# Side-chain changes in a minibinder against homeobox protein HD-8

Target, homeobox protein HD-8 from Nosematidae (possibly a single domain): MDEKEYDTVIGLLKLKSMNKSQTPHVKSKKTLKQKRILERVFQITSYPSSITQQDISIILNIPQRSVQIWFQNARHKLKNRTNKDELLDDNNEIPPSVLFKLVNDNKI

Starting minibinder, 80 residues: SEEEELEELLRFKLFLRREYAYYIRELAMPLVERKRRELGENSPEYKALAKLLSEAIRDYRETERDIRELRERIRRLRAQ

The site lay mainly along a helix near the target's N-terminus. The binder's first helix ran from Gln22 and Met18 of the target past Leu15 to Thr8 and Glu5, while its second helix met target Val9, Leu12 and Lys16. All structures and binding changes described here were computed, and none was observed experimentally. Each variant was compared with the working design, the best one up to that point.

## Around target Met18 and Lys16

The first variant, F15Y, changed a binder phenylalanine that rested on target Met18. With F15Y, predicted binding held steady. Tyr15 kept the same contact, suggesting that the ring mattered and the hydroxyl added little. The starting design was retained.

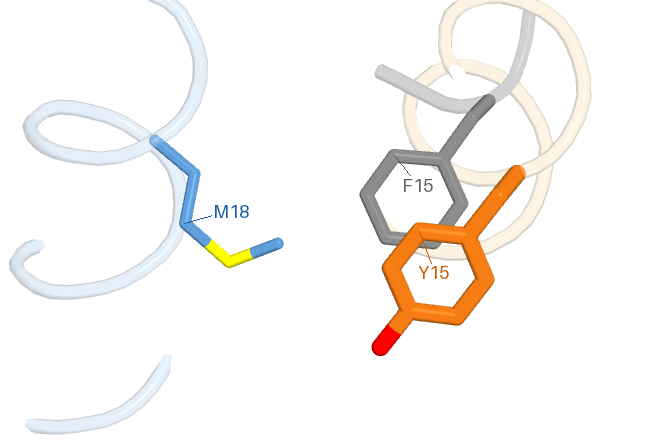
F15Y beside target Met18, with the old side chain gray, the new one orange and target residues blue, as in all close-ups. Here and below, any dashes link polar atoms that lie close in one sampled model; the text goes by what most predictions agree on, which may be fewer bonds.

E55K+D59E altered binder Glu55, which formed a salt bridge with target Lys16, and Asp59, which grazed target Lys16 and Asn19. The target was predicted to find this variant a looser partner. No reliable bound arrangement emerged, plausibly because Lys55 turned an attraction to target Lys16 into a repulsion. Both changes were dropped.

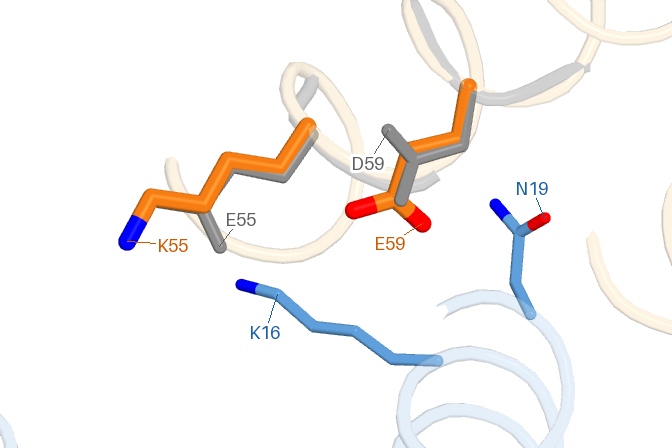
E55K+D59E laid onto the earlier design's pose, near target Lys16 and Asn19.

Y20N+A48Y+A56K replaced binder Tyr20, Ala48 and Ala56, which respectively lay against target Leu15, met Asn104 and brushed Leu12. Carrying these changes, the binder formed a weaker predicted interaction than the working design. Its placement was uncertain, and it was set aside. Asn20 may have covered target Leu15 poorly, or the larger residues may have crowded the second helix's contacts.

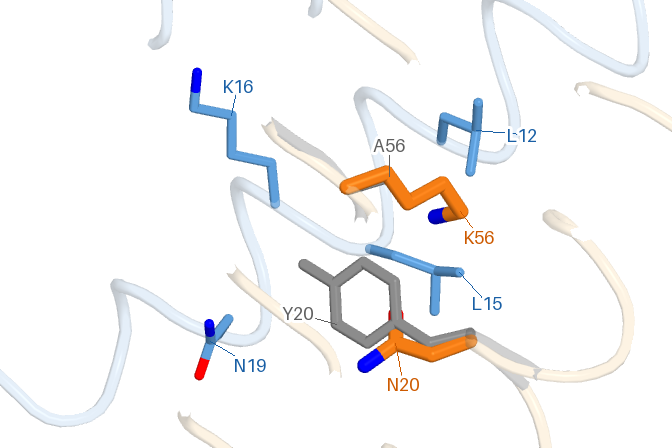
Y20N and A56K laid onto the earlier design's pose, with target Leu12, Leu15, Lys16 and Asn19.

In F15W+K35N+T63V, the outgoing binder residues were Phe15 on target Met18, Lys35 in a salt bridge with target Glu5, and Thr63 at the edge of target Asn19. The modelled association seemed to improve, and this became the working design. Trp15 stayed on Met18, Asn35 hydrogen-bonded to Glu5, and Val63 remained peripheral. Elsewhere, binder Leu16, Tyr20 and Tyr23 gained contacts with target Leu15, the Lys16 backbone and Thr8, respectively, while binder Leu49 left target Phe100. The larger indole may have seated the helix better, although no change was tested alone.

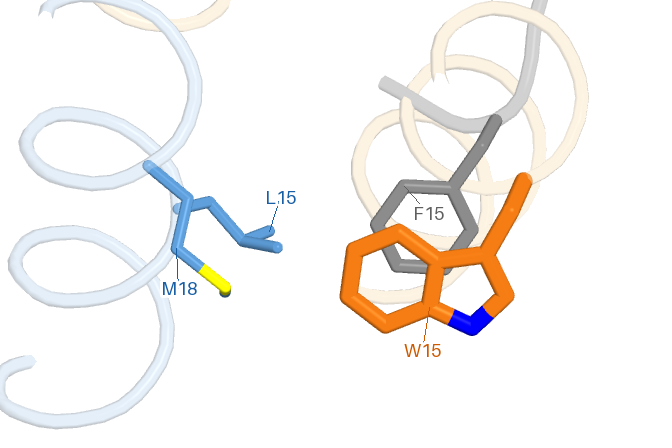
F15W with target Leu15 and Met18.

## Along the target's N-terminal helix

Y23A+M29K+L49M removed binder Tyr23, which spanned target Thr8, Gly11, Leu12 and Leu15, along with Met29, which had no lasting contact, and Leu49, which touched target Glu5. The computed verdict for binding was impairment. Ala23 scarcely reached Leu12 and Leu15, whereas Lys29 and Met49 behaved like their predecessors. A glycine leaves room on a helix surface for a ring to lie flat, so losing the tyrosine over Gly11 was the likeliest cause. The variant was discarded.

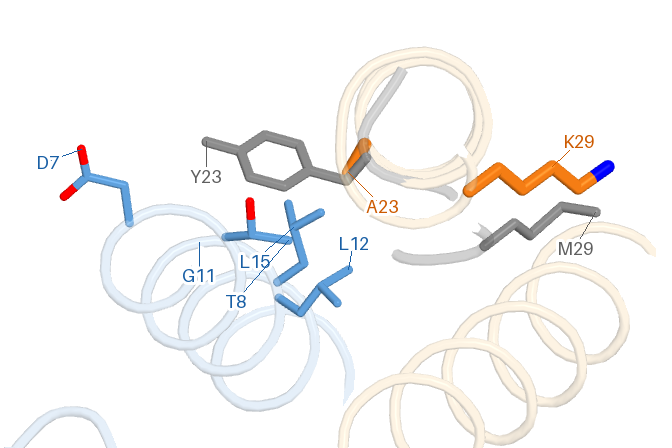
Y23A and M29K, with target Asp7, Thr8, Gly11, Leu12 and Leu15.

W15E+A56L exchanged binder Trp15, on target Met18, and Ala56, just within reach of target Leu12. With this pair, predicted binding weakened sharply, and neither change was kept. The complex could not be modelled with confidence. A carboxylate was probably a poor substitute for a ring against methionine, and Leu56 may also have been too bulky.

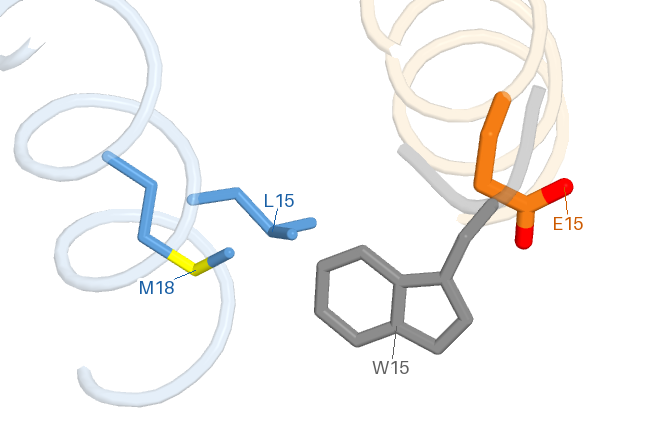
W15E with target Leu15 and Met18.

F12D+R34Q changed binder Phe12, which contacted target Met18 and Gln22, and Arg34, which formed salt bridges with target Asp2 and Glu5. The target was expected to find this binder a looser partner, so the working design stood. No dependable pose was obtained. Neutral glutamine could not replace the charge pairing, and the short, acidic Asp12 may have been ill suited to Met18.

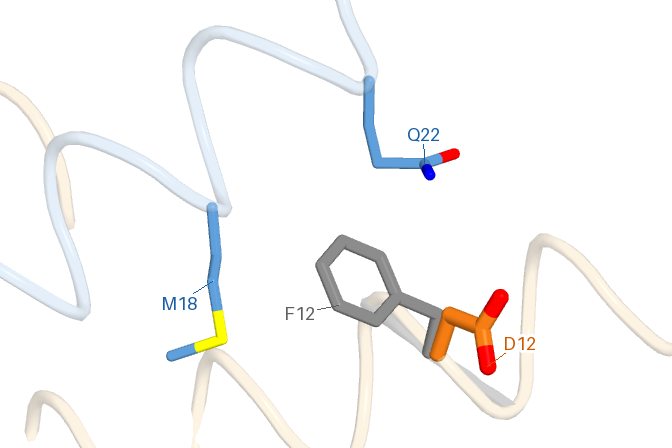
F12D laid onto the earlier design's pose, near target Met18 and Gln22.

L27T+R34T put threonine in place of binder Leu27, which lay on target Thr8, and of Arg34, the partner of target Asp2 and Glu5. The resulting interaction was computed to be weaker than that of the working design, and the pair was rejected. Its geometry was unresolved. Threonine, being short, uncharged and β-branched, probably offered less reach and less helix stability at both positions.

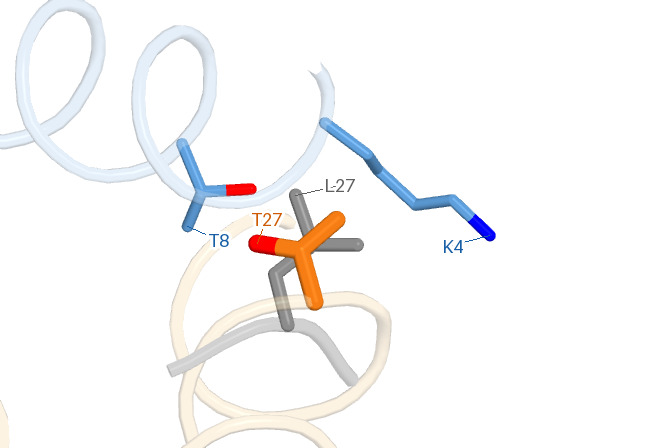
L27T with target Lys4 and Thr8.

E19D+R34M+L52Q involved binder Glu19 on target Leu15, Arg34 with its salt bridges, and Leu52 on target Val9 and Leu12. The predicted association seemed to deteriorate greatly, leaving no trustworthy pose, and the variant was abandoned. Each change was a plausible contributor: Asp19 brought charge closer to the backbone beside a leucine, Met34 lacked a positive charge, and Gln52 set an amide against aliphatic side chains.

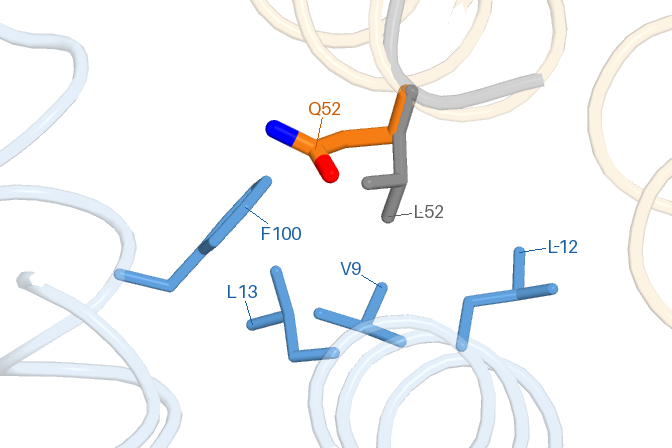
L52Q laid onto the earlier design's pose, with target Val9, Leu12, Leu13 and Phe100.

F12T+A28F replaced binder Phe12, on target Met18 and Gln22, and Ala28, which lightly touched target Thr8 and Leu12. The computed verdict was severe impairment, and the working design was unchanged. The new contacts could not be established. A phenyl ring may not have fitted the space occupied by Ala28, though a contribution from Thr12 could not be excluded.

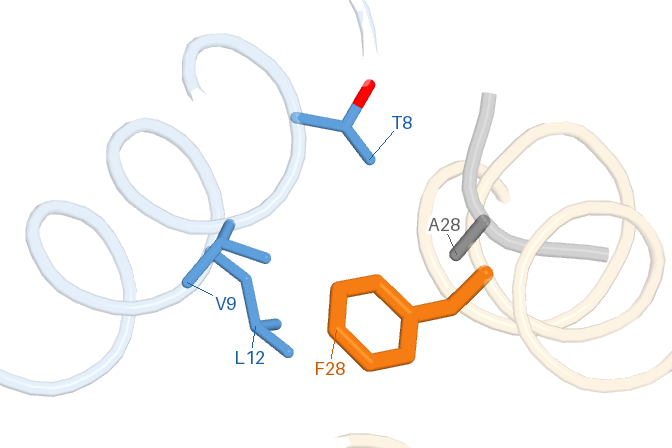
A28F with target Thr8, Val9 and Leu12.

## The surface around target Leu15

E19W changed only binder Glu19, which lay against target Leu15. With E19W, predicted binding improved, and the variant became the working design. Trp19 covered both Leu15 and Pro96 of the target, probably because a broad indole could bridge nonpolar surfaces distant in sequence. Binder Glu8 and Trp15 gained hydrogen bonds to target His25 and Asp55, respectively, and binder Phe12 reached target Ile58, while binder Leu16 left target Leu15.

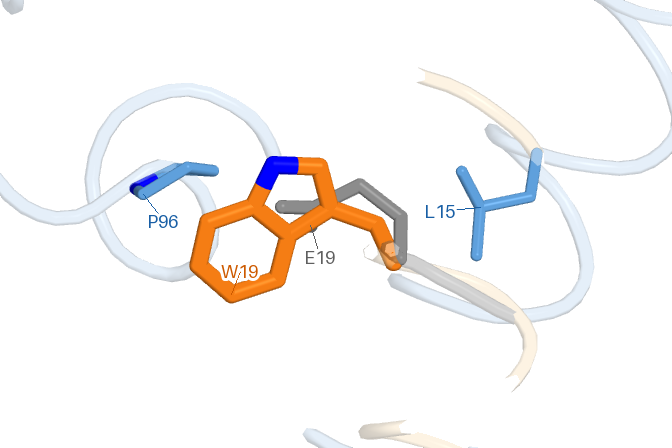
E19W with target Leu15 and Pro96, the old binder laid onto the new pose.

Y23W+R34K altered binder Tyr23, now touching target Phe100 as well as Thr8, Gly11, Leu12 and Leu15, and Arg34, still paired with target Asp2 and Glu5. The target was predicted to find this a far looser partner, and it was not pursued. No credible binding mode was found. Tryptophan may have overfilled the tyrosine's space, and lysine, despite its charge, may have bridged the acids less well than a guanidinium group.

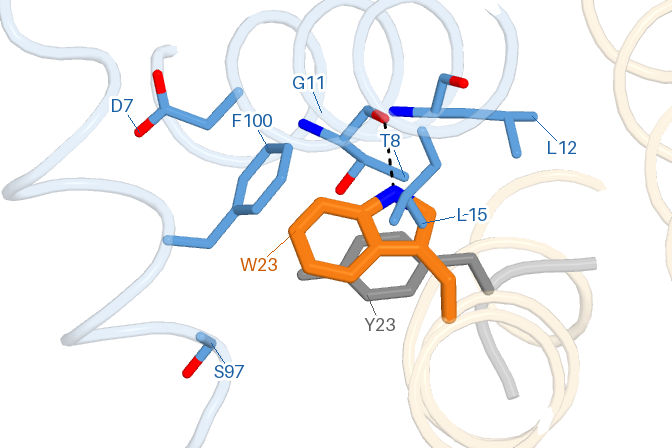
Y23W with target Asp7, Thr8, Gly11, Leu12, Leu15, Ser97 and Phe100.

F12K+Y20L replaced binder Phe12, then on target Met18 and Ile58, and Tyr20, which touched target Leu15 and hydrogen-bonded to the backbone of Leu15 and Lys16. Carrying both, the binder formed a much stronger predicted interaction and became the working design. Lys12 hydrogen-bonded to the backbone of target Met18 and Ser21, and Leu20 kept the Leu15 contact. Binder Leu16 gained target Met18, while Leu52 lost target Leu12. Lysine's long, positive side chain may have suited backbone carbonyls near the end of the target helix, as aspartate and threonine would not, but Leu20 could equally have supplied the gain.

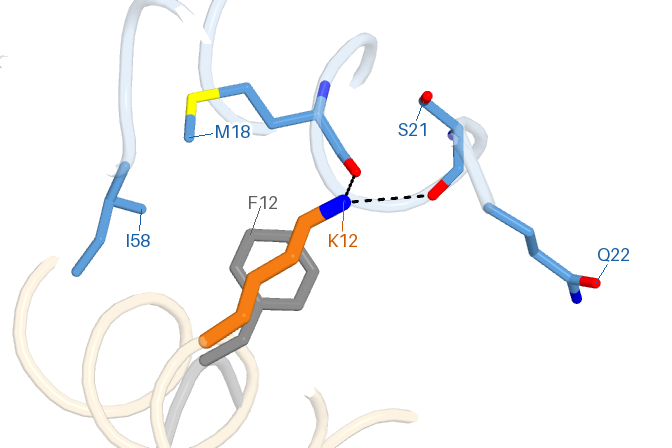
F12K with target Met18, Ser21, Gln22 and Ile58.

E5L+L16I changed binder Glu5, which had no persistent target contact, and Leu16, which rested on target Met18 and Asn19. The modelled association seemed to improve, and both changes were carried forward. Leu5 stayed clear of the target and Ile16 kept the same partners, so their own contacts did not explain the result. A small repositioning may have contributed: binder Lys13 gained a hydrogen bond to the target Asn19 backbone, and Trp15 shifted from target Leu15 toward Asp55 and Pro96.

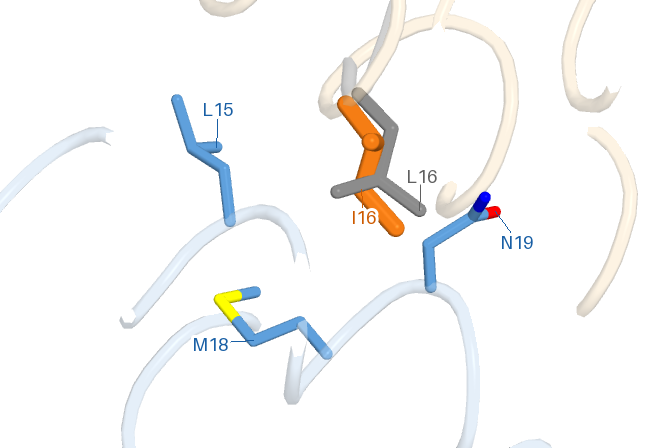
L16I with target Leu15, Met18 and Asn19.

W19V substituted the binder tryptophan lying across target Leu15 and Pro96. The computed verdict was impairment, so Trp19 stayed. Val19 touched both residues, but presumably covered less of them. Binder Trp15 moved from target Pro96 toward Leu15 and Gln54, and Lys12 regained a bond to the target Met18 backbone. The salt bridge from binder Glu55 to target Lys16 was lost, as was the contact of Ala56 with target Leu12.

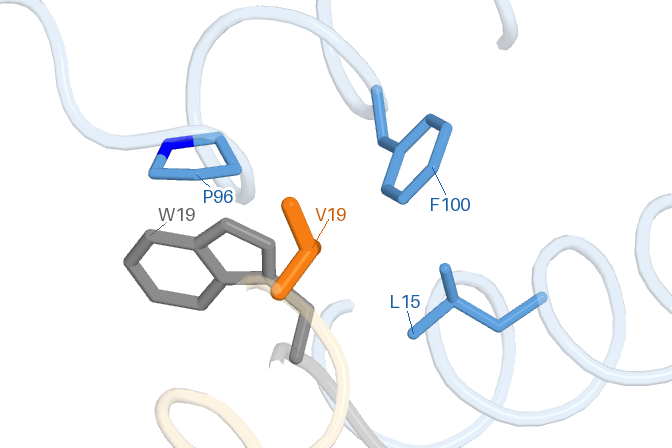
W19V with target Leu15, Pro96 and Phe100.

## Contacts from target Thr8 to Asn19

L27R changed the binder leucine on target Thr8. With L27R, predicted binding held steady, and the working design kept its leucine. Arg27 also lay against Thr8, probably through its aliphatic stem. The position thus appeared to accept charge on a sufficiently long side chain.

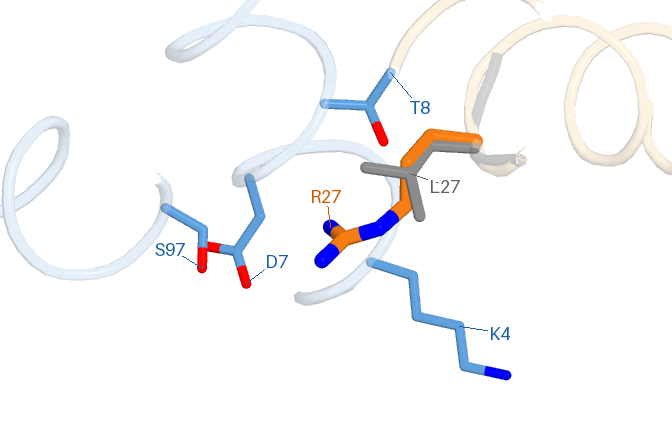
L27R with target Lys4, Asp7, Thr8 and Ser97.

L52I altered binder Leu52, which at this stage touched target Val9 and Leu12. The target was predicted to find it an essentially unchanged partner, and the change was not adopted. Ile52 touched only Val9, but binder Arg58 no longer sat close to the like-charged target Lys16. These effects may have offset each other, or both may have been minor.

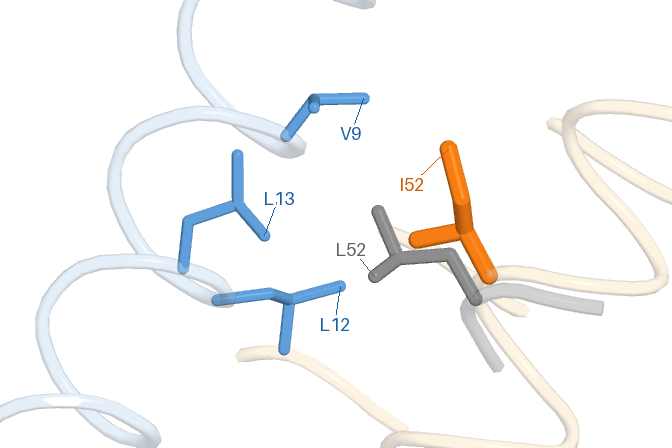
L52I with target Val9, Leu12 and Leu13.

K13A+W15S shortened binder Lys13, which hydrogen-bonded to target Asn19, including its backbone, and Trp15. That tryptophan nestled among target Met18, Asp55, Ile58, Ile59, Pro96 and Phe100 and hydrogen-bonded to Asp55. The variant's predicted interaction was far weaker than that of the working design, and it was discarded. No convincing pose remained. Emptying the tryptophan's largely nonpolar niche was probably the greater loss, although the changes were not separated.

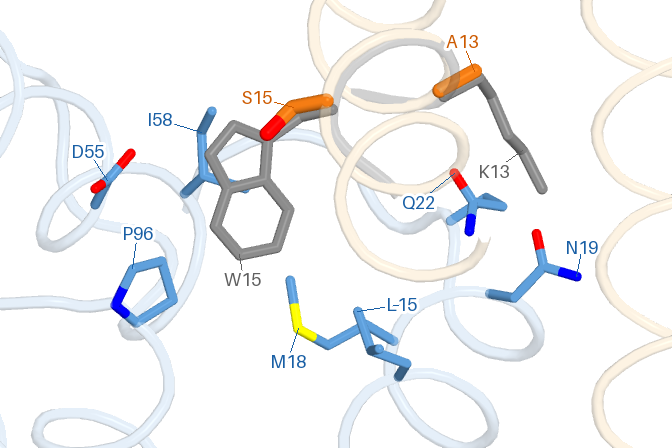
K13A+W15S laid onto the earlier design's pose, with target Leu15, Met18, Asn19, Gln22, Asp55, Ile58 and Pro96.

L31P replaced the binder leucine contacting target Lys4, Glu5 and Thr8. The computed association seemed to deteriorate drastically, and Leu31 was retained. The variant could not be placed reliably. Proline lacks the amide hydrogen needed within a helix, so it probably distorted the segment carrying binder Arg34 and Asn35 as well as removing the leucine's contacts.

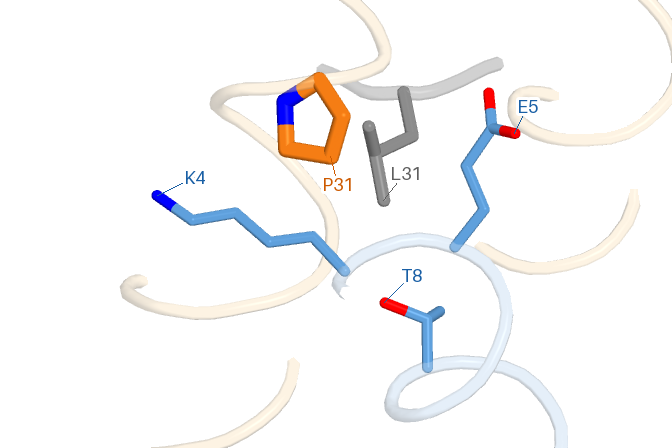
L31P with target Lys4, Glu5 and Thr8.

## What the target favored

The best design carried E5L+F12K+F15W+L16I+E19W+Y20L+K35N+T63V. It was predicted to bind far better than the starting design, and its interface was modelled with confidence.

Final sequence: SEEELLEELLRKKLWIRRWLAYYIRELAMPLVERNRRELGENSPEYKALAKLLSEAIRDYREVERDIRELRERIRRLRAQ

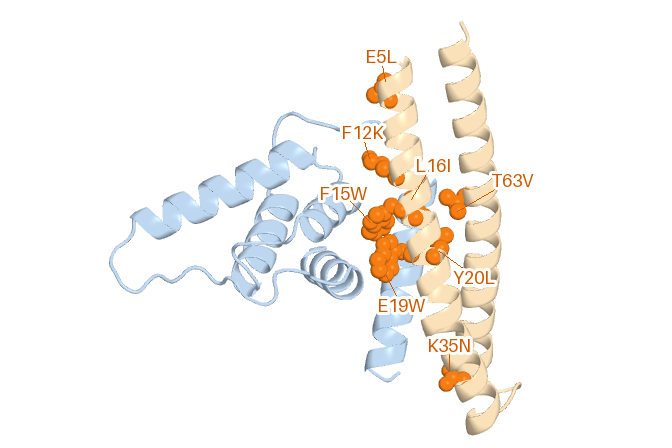
The final complex, with the target pale blue, the binder pale orange and side chains that differ from the start as orange spheres.

The predictions favored an aromatic stripe along the binder's first helix: Trp15 among target Met18, Ile58, Ile59, Pro96 and Phe100, with a hydrogen bond to Asp55; Trp19 across target Leu15 and Pro96; and Tyr23 over target Gly11. Of these, only Trp19 was supported by single changes. Aliphatic residues at binder positions 16, 20, 31 and 52 completed the packing, while position 27 accepted leucine or arginine.

Around this core, the predictions favored complementary polar groups: binder Arg34 facing target Asp2 and Glu5, binder Glu55 and Asp59 facing target Lys16, and binder Lys13 at target Asn19. Lysine at position 12 accompanied the largest gain, although its backbone hydrogen bonds did not persist in the final model.

The predictions disfavored proline at binder position 31 and shrinking Trp19. With less certainty, because the changes came in combinations, they also argued against small or acidic residues at 15, alanine or tryptophan at 23, bulk at 28 or 56, polar residues at 52, a positive charge at 55, and replacing Arg34.